# Designing a minibinder against septicolysin

The target is bacterial septicolysin.

Target sequence: MKLAEALMQRADAQRRLAQLNQRLQQNAKYQEGEKPAEHPADLLLEYQSVADQLEKLVVEINQANHQICLANGMNMVEALAKRDRLKEEHATLMKLADAALPEQDRYSRSEIKMLSAVDIKAIRQQADQVAKAHRELDVFIQQANWQYDL

Starting binder sequence: QDFYYYSYDYSSEDEKKLDELYEELYMLRKIYRENGGSSSEKLKKAIIEVIAQIIKLIEKLEQ

The two are predicted to dock like this:
């Protein structure tokens, strides 16, 4: 099984546990003279089976991430942290550029001039460089996800 | 892990090809996710091949 497949199976297991938890609560009681639509004991057995699968997947994925070196020379743990940092940095730069624009709310006061404290063009260019770096790093992470066997 | 696309100034055929490959990768991974990760070996091989082409082209462009 590829690491990319294990990541998808982890996401599927997490969704399945959330669904089973909801169904367990919905069937915890029933009206006297009726039956629950589903038996909680059967749902709980399935819950425990999926929880065991998720636990194993989390361990295997974490172990794999500590062993992988990407084609760009970064280890996977460092690459994942850098990708997250680049995503947040891009968001911050875009928000800064937008906040530095002339007032656009419905309470604009034409008597009070608001000036940009930054070079908006330079900030947007920096954001574009960060976005390029993020996209390029992400593809190296994806390559490792599809190459590594668990 | 979300895919996203940023527009570039297209200054060469290689940069244009790179954007096409990123878009292809986005679509292939979307199909893979929508099929619950149990898609054919053909789809998995296509994803791996597009990733390899993207990386080769990135390395070429950085020279």
């Amino acid at each position: 099984m590829k690491l990319a497949e294990a990541l998808m199976q982890r996401a599927d297991a997490q969704r399945r546990l959330a669904q089973l938890n909801q169904r367990l609560q919905q069937n915890a009681k029933y009206q006297e003279g009726e039956k629950p639509a589903e038996h909680p004991a059967d749902l709980l057995l399935e819950y425990q089976s999926v929880a065991d699968q998720l636990e194993k997947l989390v361990v295997e994925i974490n172990q794999a991430n500590h062993q992988i070196c990407l084609a760009n020379g970064m280890n996977m743990v460092e690459a994942l942290a850098k990708r997250d940092r680049l995503k947040e940095e891009h968001a911050t730069l875009m928000k800064l550029a937008d906040a530095a624009l002339p007032e656009q709310d419905r309470y604009s006061r034409s008597e009070i001039k608001m000036l940009s404290a930054v070079d908006i063009k330079a900030i947007r260019q920096q954001a574009d460089q960060v976005a390029k770096a993020h996209r390029e790093l992400d593809v190296f992470i994806q390559q490792a996800n599809w190459q590594y066997d668990l | 892990q979300d895919f996203y696309y940023y527009s570039y100034d297209y200054s060469s055929e290689d940069e244009k090809k790179l954007d096409e490959l990123y878009e292809e990768l986005y679509m292939l991974r979307k199909i893979y996710r929508e099929n619950g990760g149990s898609s054919s070996e053909k789809l998995k091989k296509a994803i791996i091949e597009v990733i390899a082409q993207i990386i080769k082209l990135i390395e070429k462009l950085e020279q």

All structures and binding effects described here are computed predictions rather than laboratory measurements.

## Aromatic residues on the binder's first helix

Variant F3H+D19Q+Y32D is predicted to behave as a far poorer binder than the starting design, which serves as the template until a variant improves on it. In the template, D19 forms a salt bridge with target R135, Y32 rests against target M8 and W146, and the loop residue F3 has no lasting contact. The variant cannot be placed reliably, perhaps because it gives up both a charge pair and an aromatic surface.

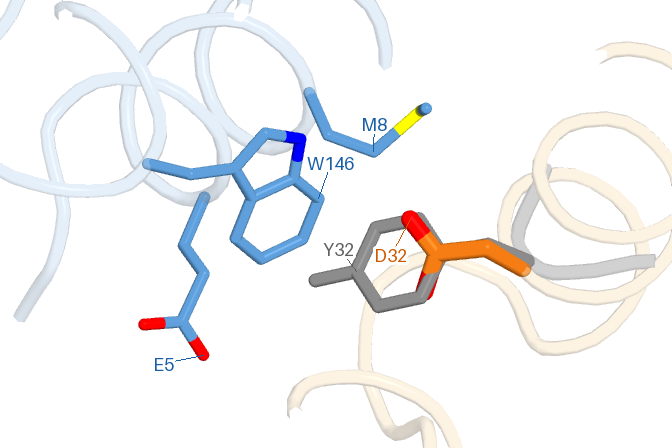
Y32D is overlaid on the template's pose near target E5, M8 and W146, with the old side chain gray, the new one orange and target residues blue. In every panel, a dashed line is a polar contact in that particular model; only those that persist from model to model count as bonds in the text.

In a word, the prediction for Q1Y+Y4S+Y32K+I51Y is worse, and by a wide margin. Positions 1 and 4 do not engage the target, but I51, on the second helix, nestles among target V139, Q142, Q143 and W146. No dependable complex emerges. Tyrosine may crowd that site, while lysine probably cannot replace the flat ring at 32.

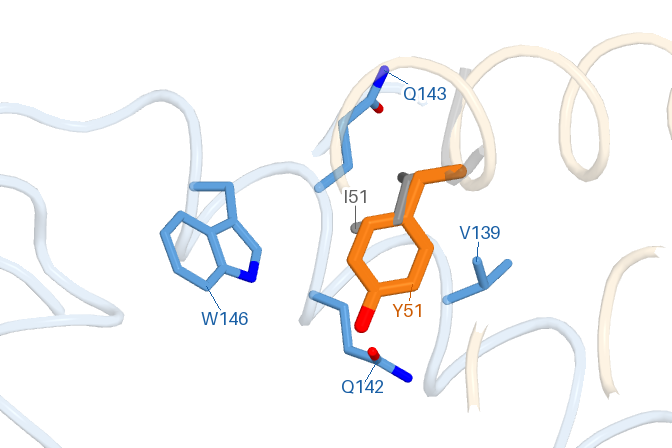
I51Y is overlaid on the template's pose among target V139, Q142, Q143 and W146.

The Y4F+Y6H+Y22L+Y32K swaps sharply reduce predicted affinity. The loop positions have no regular partners, whereas Y22 lies against target R135. With the rings at 22 and 32 both gone, the binding arrangement is uncertain even though I51 remains.

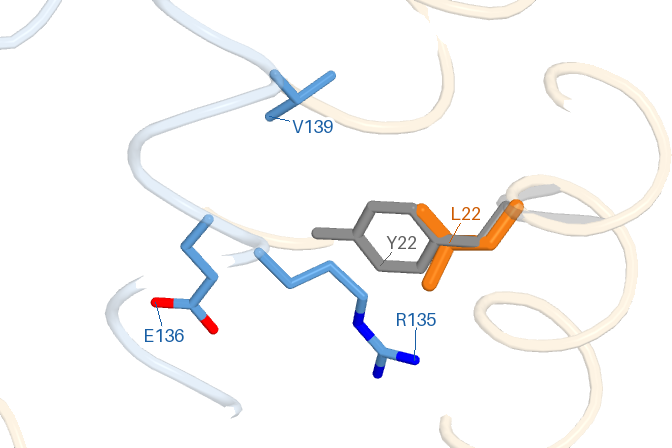
Y22L is overlaid on the template's pose beside target R135, E136 and V139.

What Y4E+Y32V+I47Q+I58V does to modelled binding is weaken it greatly. In the template, I47 joins Y32 against target W146, and I58 meets target E136. The variant has no trustworthy placement. Smaller side chains at 32 and 58 and a polar one at 47 plausibly bury less nonpolar surface.

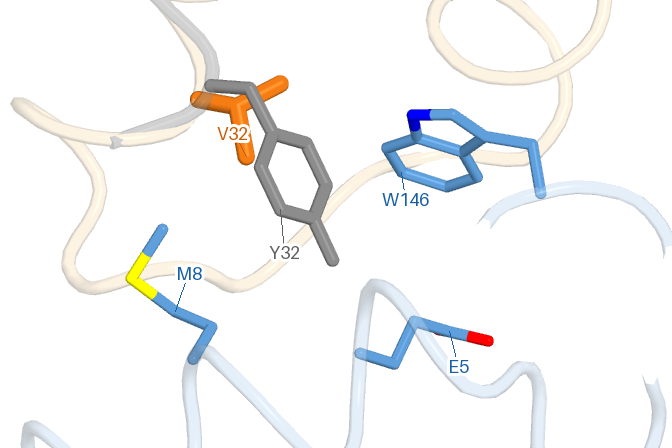
Y32V is overlaid on the template's pose near target E5, M8 and W146.

Per the model, binding after Y6P+K17R+Y22L moves downward from the template. Positions 6 and 17 stay out of contact, and L22 still touches target R135. However, the binder shifts, separating D19 from target R135 and I51 from target V139. A ring at 22 may seat the helix better than leucine does.

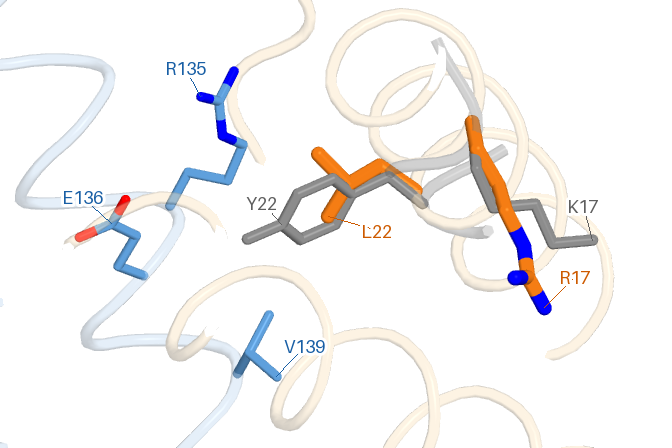
Y22L and K17R are shown with target R135, E136 and V139.

## The surface around target V139

Variant F3P+Y4H+Y5F+I51T behaves as a compromised binder in the prediction. Of these positions only 51 holds the target in the template. Threonine keeps isoleucine's branching but is smaller and more polar, so it may fill the site poorly, though the variant's geometry is too uncertain to tell.

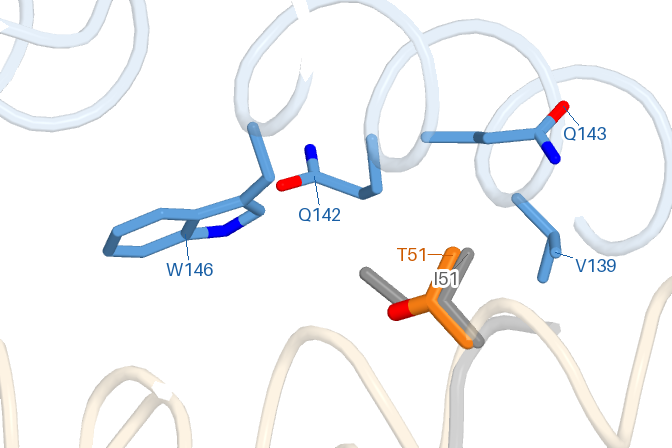
I51T is shown with target V139, Q142, Q143 and W146.

Summed up briefly, I51N+I55L is predicted to be much worse. The template's I55 lies against target F140 and Q143, extending the patch that I51 covers. No clear binding mode survives. A polar amide at 51 is a likely cause, but leucine's different shape at 55 could contribute.

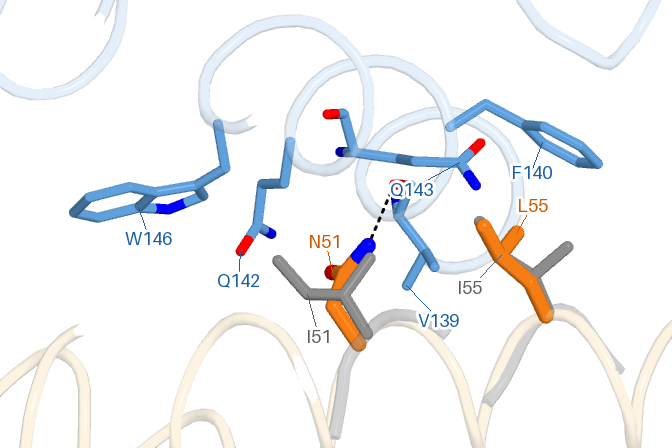
I51N and I55L are shown with target V139, F140, Q142, Q143 and W146.

The S11D+Y22F swaps enhance predicted affinity, and this variant becomes the template. Position 11 has no lasting contact before or after. F22 keeps the contact with target R135 and adds target V139. Removing the hydroxyl may let the ring settle against the valine, although an effect of S11D cannot be excluded.

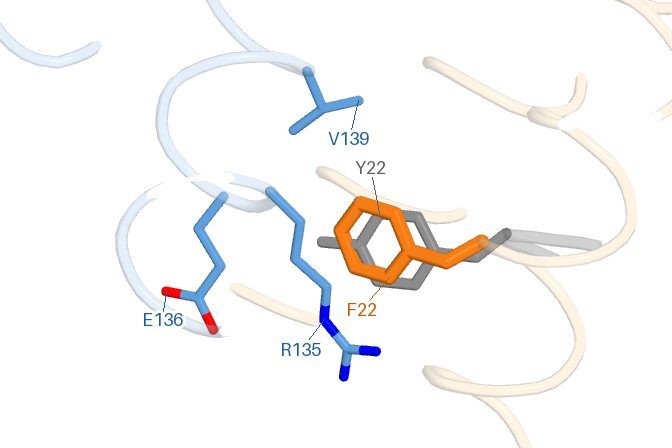
Y22F is shown with target R135, E136 and V139.

## Along the two binder helices

What L25Y+Y32K+R33V does to computed binding is weaken it severely. In the template, L25 grazes target V139 and Q142, while R33 helps Y32 cover target M8. The variant finds no convincing position, possibly because it uncovers that methionine while adding bulk at 25.

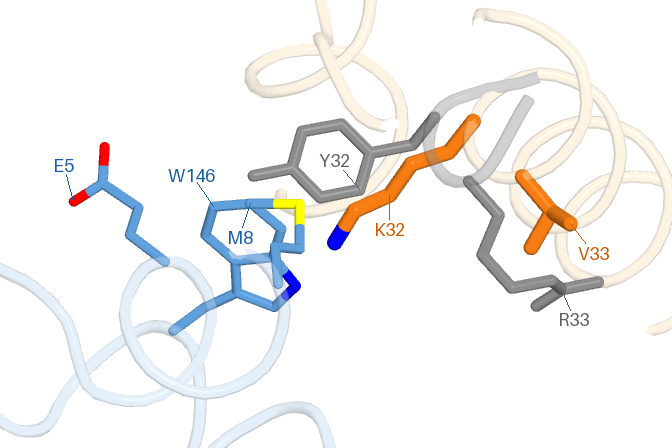
Y32K and R33V are shown with target E5, M8 and W146.

According to the model, binding after F22Y+L25F+G37A+K44R moves downward. Y22 hydrogen-bonds to the backbone of target R135 but leaves target V139, F25 meets target Q142, and A37 loses a glancing contact with target M8. R44 stays against target W146, yet trades a salt bridge with target E5 for a place beside the like-charged target K2.

Elsewhere, Y32 gains a hydrogen bond to target E5, R29 moves from target D138 and Q142 to W146, and I51 loses target V139. The new contacts apparently do not repay the lost charge pairs and packing.

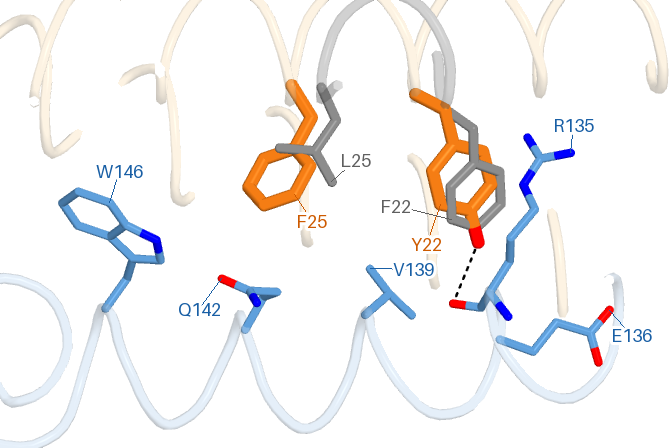
F22Y and L25F are shown with target R135, E136, V139, Q142 and W146.

Variant E15D+F22Y+L43Y+V50N is modelled as a badly compromised binder, with no reliable placement. Only position 22 contacts the target in the template, and the starting design tolerates tyrosine there, so contacts do not explain so large a drop. L43Y or V50N might disturb the binder's own fold.

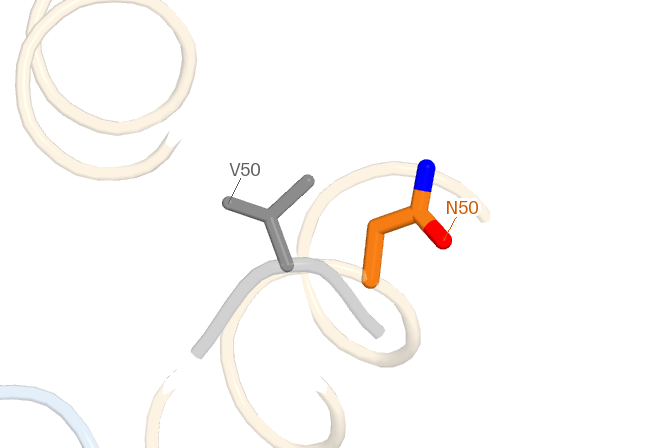
V50N is overlaid on the template's pose, with no target residue near enough to draw.

The short verdict on L18M+F22D+I47Y is far worse predicted binding. M18 leans more fully on target R135, D22 forms a salt bridge with it, Y47 stays on target W146, and Y32 picks up target E5. However, position 22 loses target V139, D19 loses its salt bridge, and R29 lets go of target D138 and Q142. A new charge pair seems a poor exchange for the ring and the existing pairs.

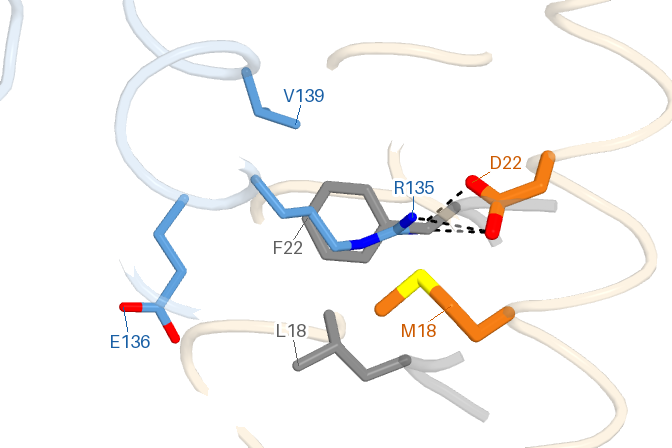
F22D and L18M are shown with target R135, E136 and V139.

## Charged residues at the interface

The D19N+F22Y+Y32E swaps greatly reduce expected affinity and leave the complex ill defined. Asparagine resembles aspartate but lacks the charge that pairs with target R135. Glutamate at 32 offers an acid to the largely nonpolar target M8 and W146, probably a further mismatch.

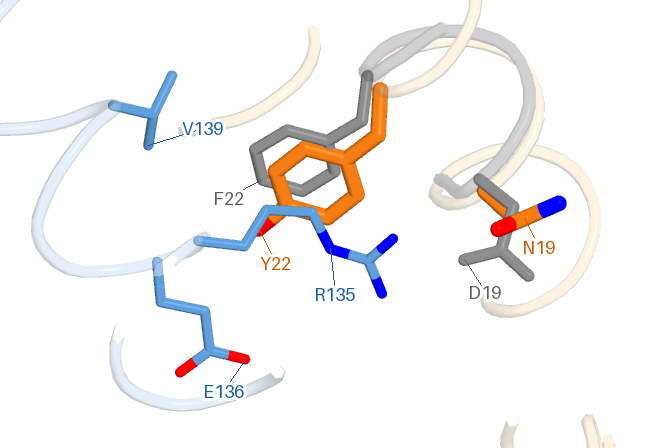
F22Y and D19N are shown with target R135, E136 and V139.

What D19L+K44E does to predicted binding is weaken it drastically. Both swaps remove a salt bridge partner, one for target R135 and one for target E5. E44 may also repel that glutamate, although there is no credible structure to confirm it.

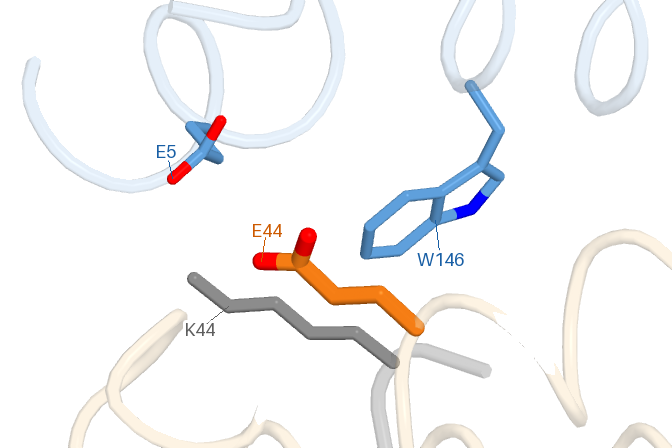
K44E is shown with target E5 and W146.

Per the model, binding after D19Y+R29M+Y32R+I55Y falls steeply, and the binder's position is unresolved. Methionine cannot reproduce R29's salt bridge to target D138 or its hydrogen bond to target Q142. The acid at 19 and the ring at 32 also disappear, and Y55 may be too bulky for target V139, F140 and Q143.

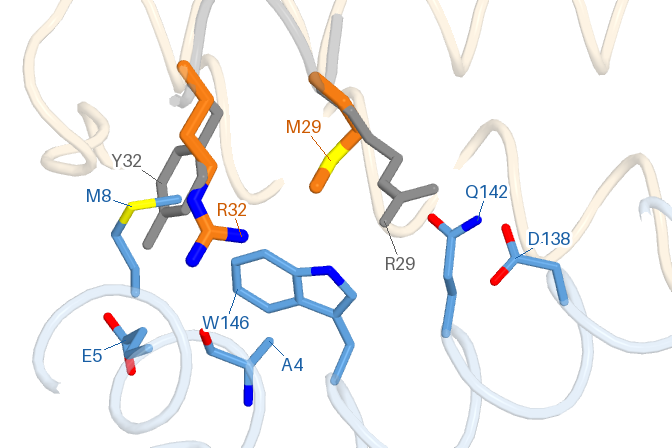
R29M and Y32R are overlaid on the template's pose near target A4, E5, M8, D138, Q142 and W146.

Variant E13D+M27Q+E62K is predicted to behave as an improved binder and becomes the template. Positions 13 and 27 remain out of contact. E62 sits near another acid, target E136, whereas K62 brushes it with an opposite charge. Relief of repulsion is the likeliest explanation, though the swap is not tested alone.

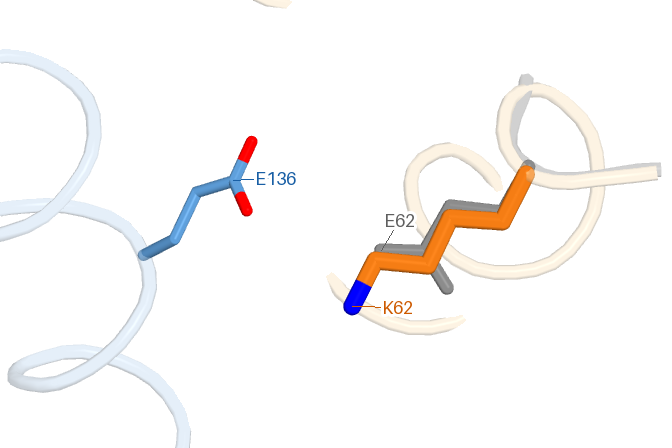
E62K is shown with target E136.

## Around target Q142 and M8

In a word, the prediction for Y5A+Y6P+L25N+L61M is better, and all four swaps enter the template. Where L25 only skims target V139 and Q142, N25 hydrogen-bonds to that glutamine. The backbone of binder G37 also gains a hydrogen bond to target D12. Position 6 loses a faint contact with target K132, while 5 and 61 still have none. The new hydrogen bonds may account for the gain.

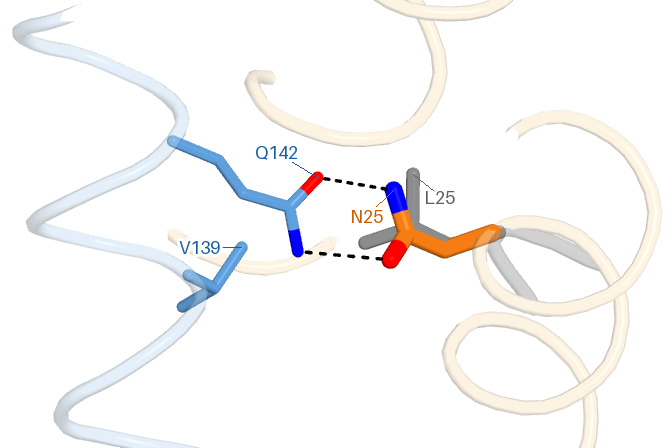
L25N is shown with target V139 and Q142.

The N25L+Y32W+S38G+K62Q swaps reduce computed affinity. L25 gives up the hydrogen bond to target Q142, Q62 loses the salt bridge that K62 now makes with target E136, and G37 releases target D12. Position 38 stays out of contact. Meanwhile, W32 keeps target M8 and W146 and adds E5, R29 hydrogen-bonds to target Q142, and binder E41 no longer sits near the like-charged target E5. These gains appear too small to offset the losses.

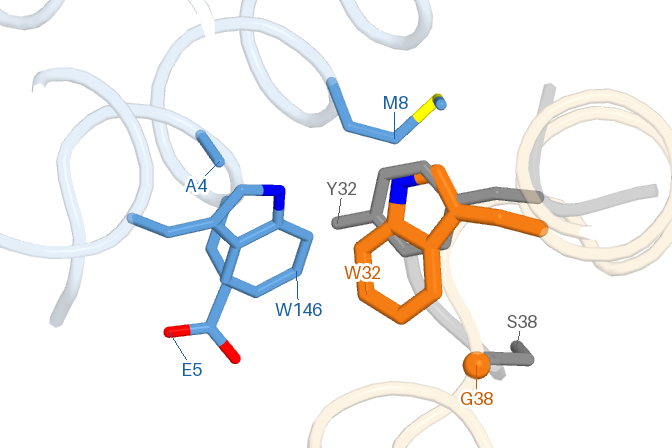
Y32W and S38G are shown with target A4, E5, M8 and W146.

## The whole interface

The best design carries S11D+Y22F, E13D+M27Q+E62K and Y5A+Y6P+L25N+L61M. It is predicted to bind far better than the starting design, and its interface is modelled with confidence.

Final binder sequence: QDFYAPSYDYDSDDEKKLDELFEENYQLRKIYRENGGSSSEKLKKAIIEVIAQIIKLIEKMKQ

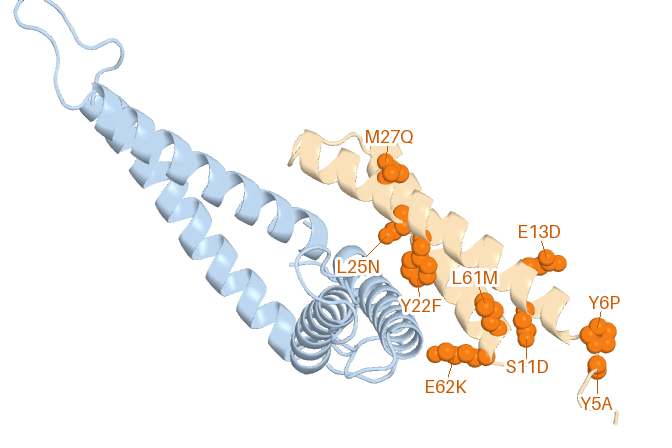
The final complex is shown with the target pale blue, the binder pale orange and the side chains that differ from the start as orange spheres.

Because swaps always arrive in groups, the preferences of single positions are inferences. The predictions favor a nonpolar center, with phenylalanine at binder position 22 against target R135 and V139, and tyrosine at 32 against target M8 and W146. Isoleucines at 47, 48, 51, 54, 55 and 58 line the target helix from W146 back to E136.

Around that center, they favor complementary polar groups: binder D19 for target R135, R29 for target D138, K44 for target E5, K62 for target E136, and a small amide at 25 for target Q142. They disfavor losing the rings at 22 or 32, putting polar or bulky residues at 51, removing the charge at 19, and placing acids at 44 or 62 opposite the target's glutamates.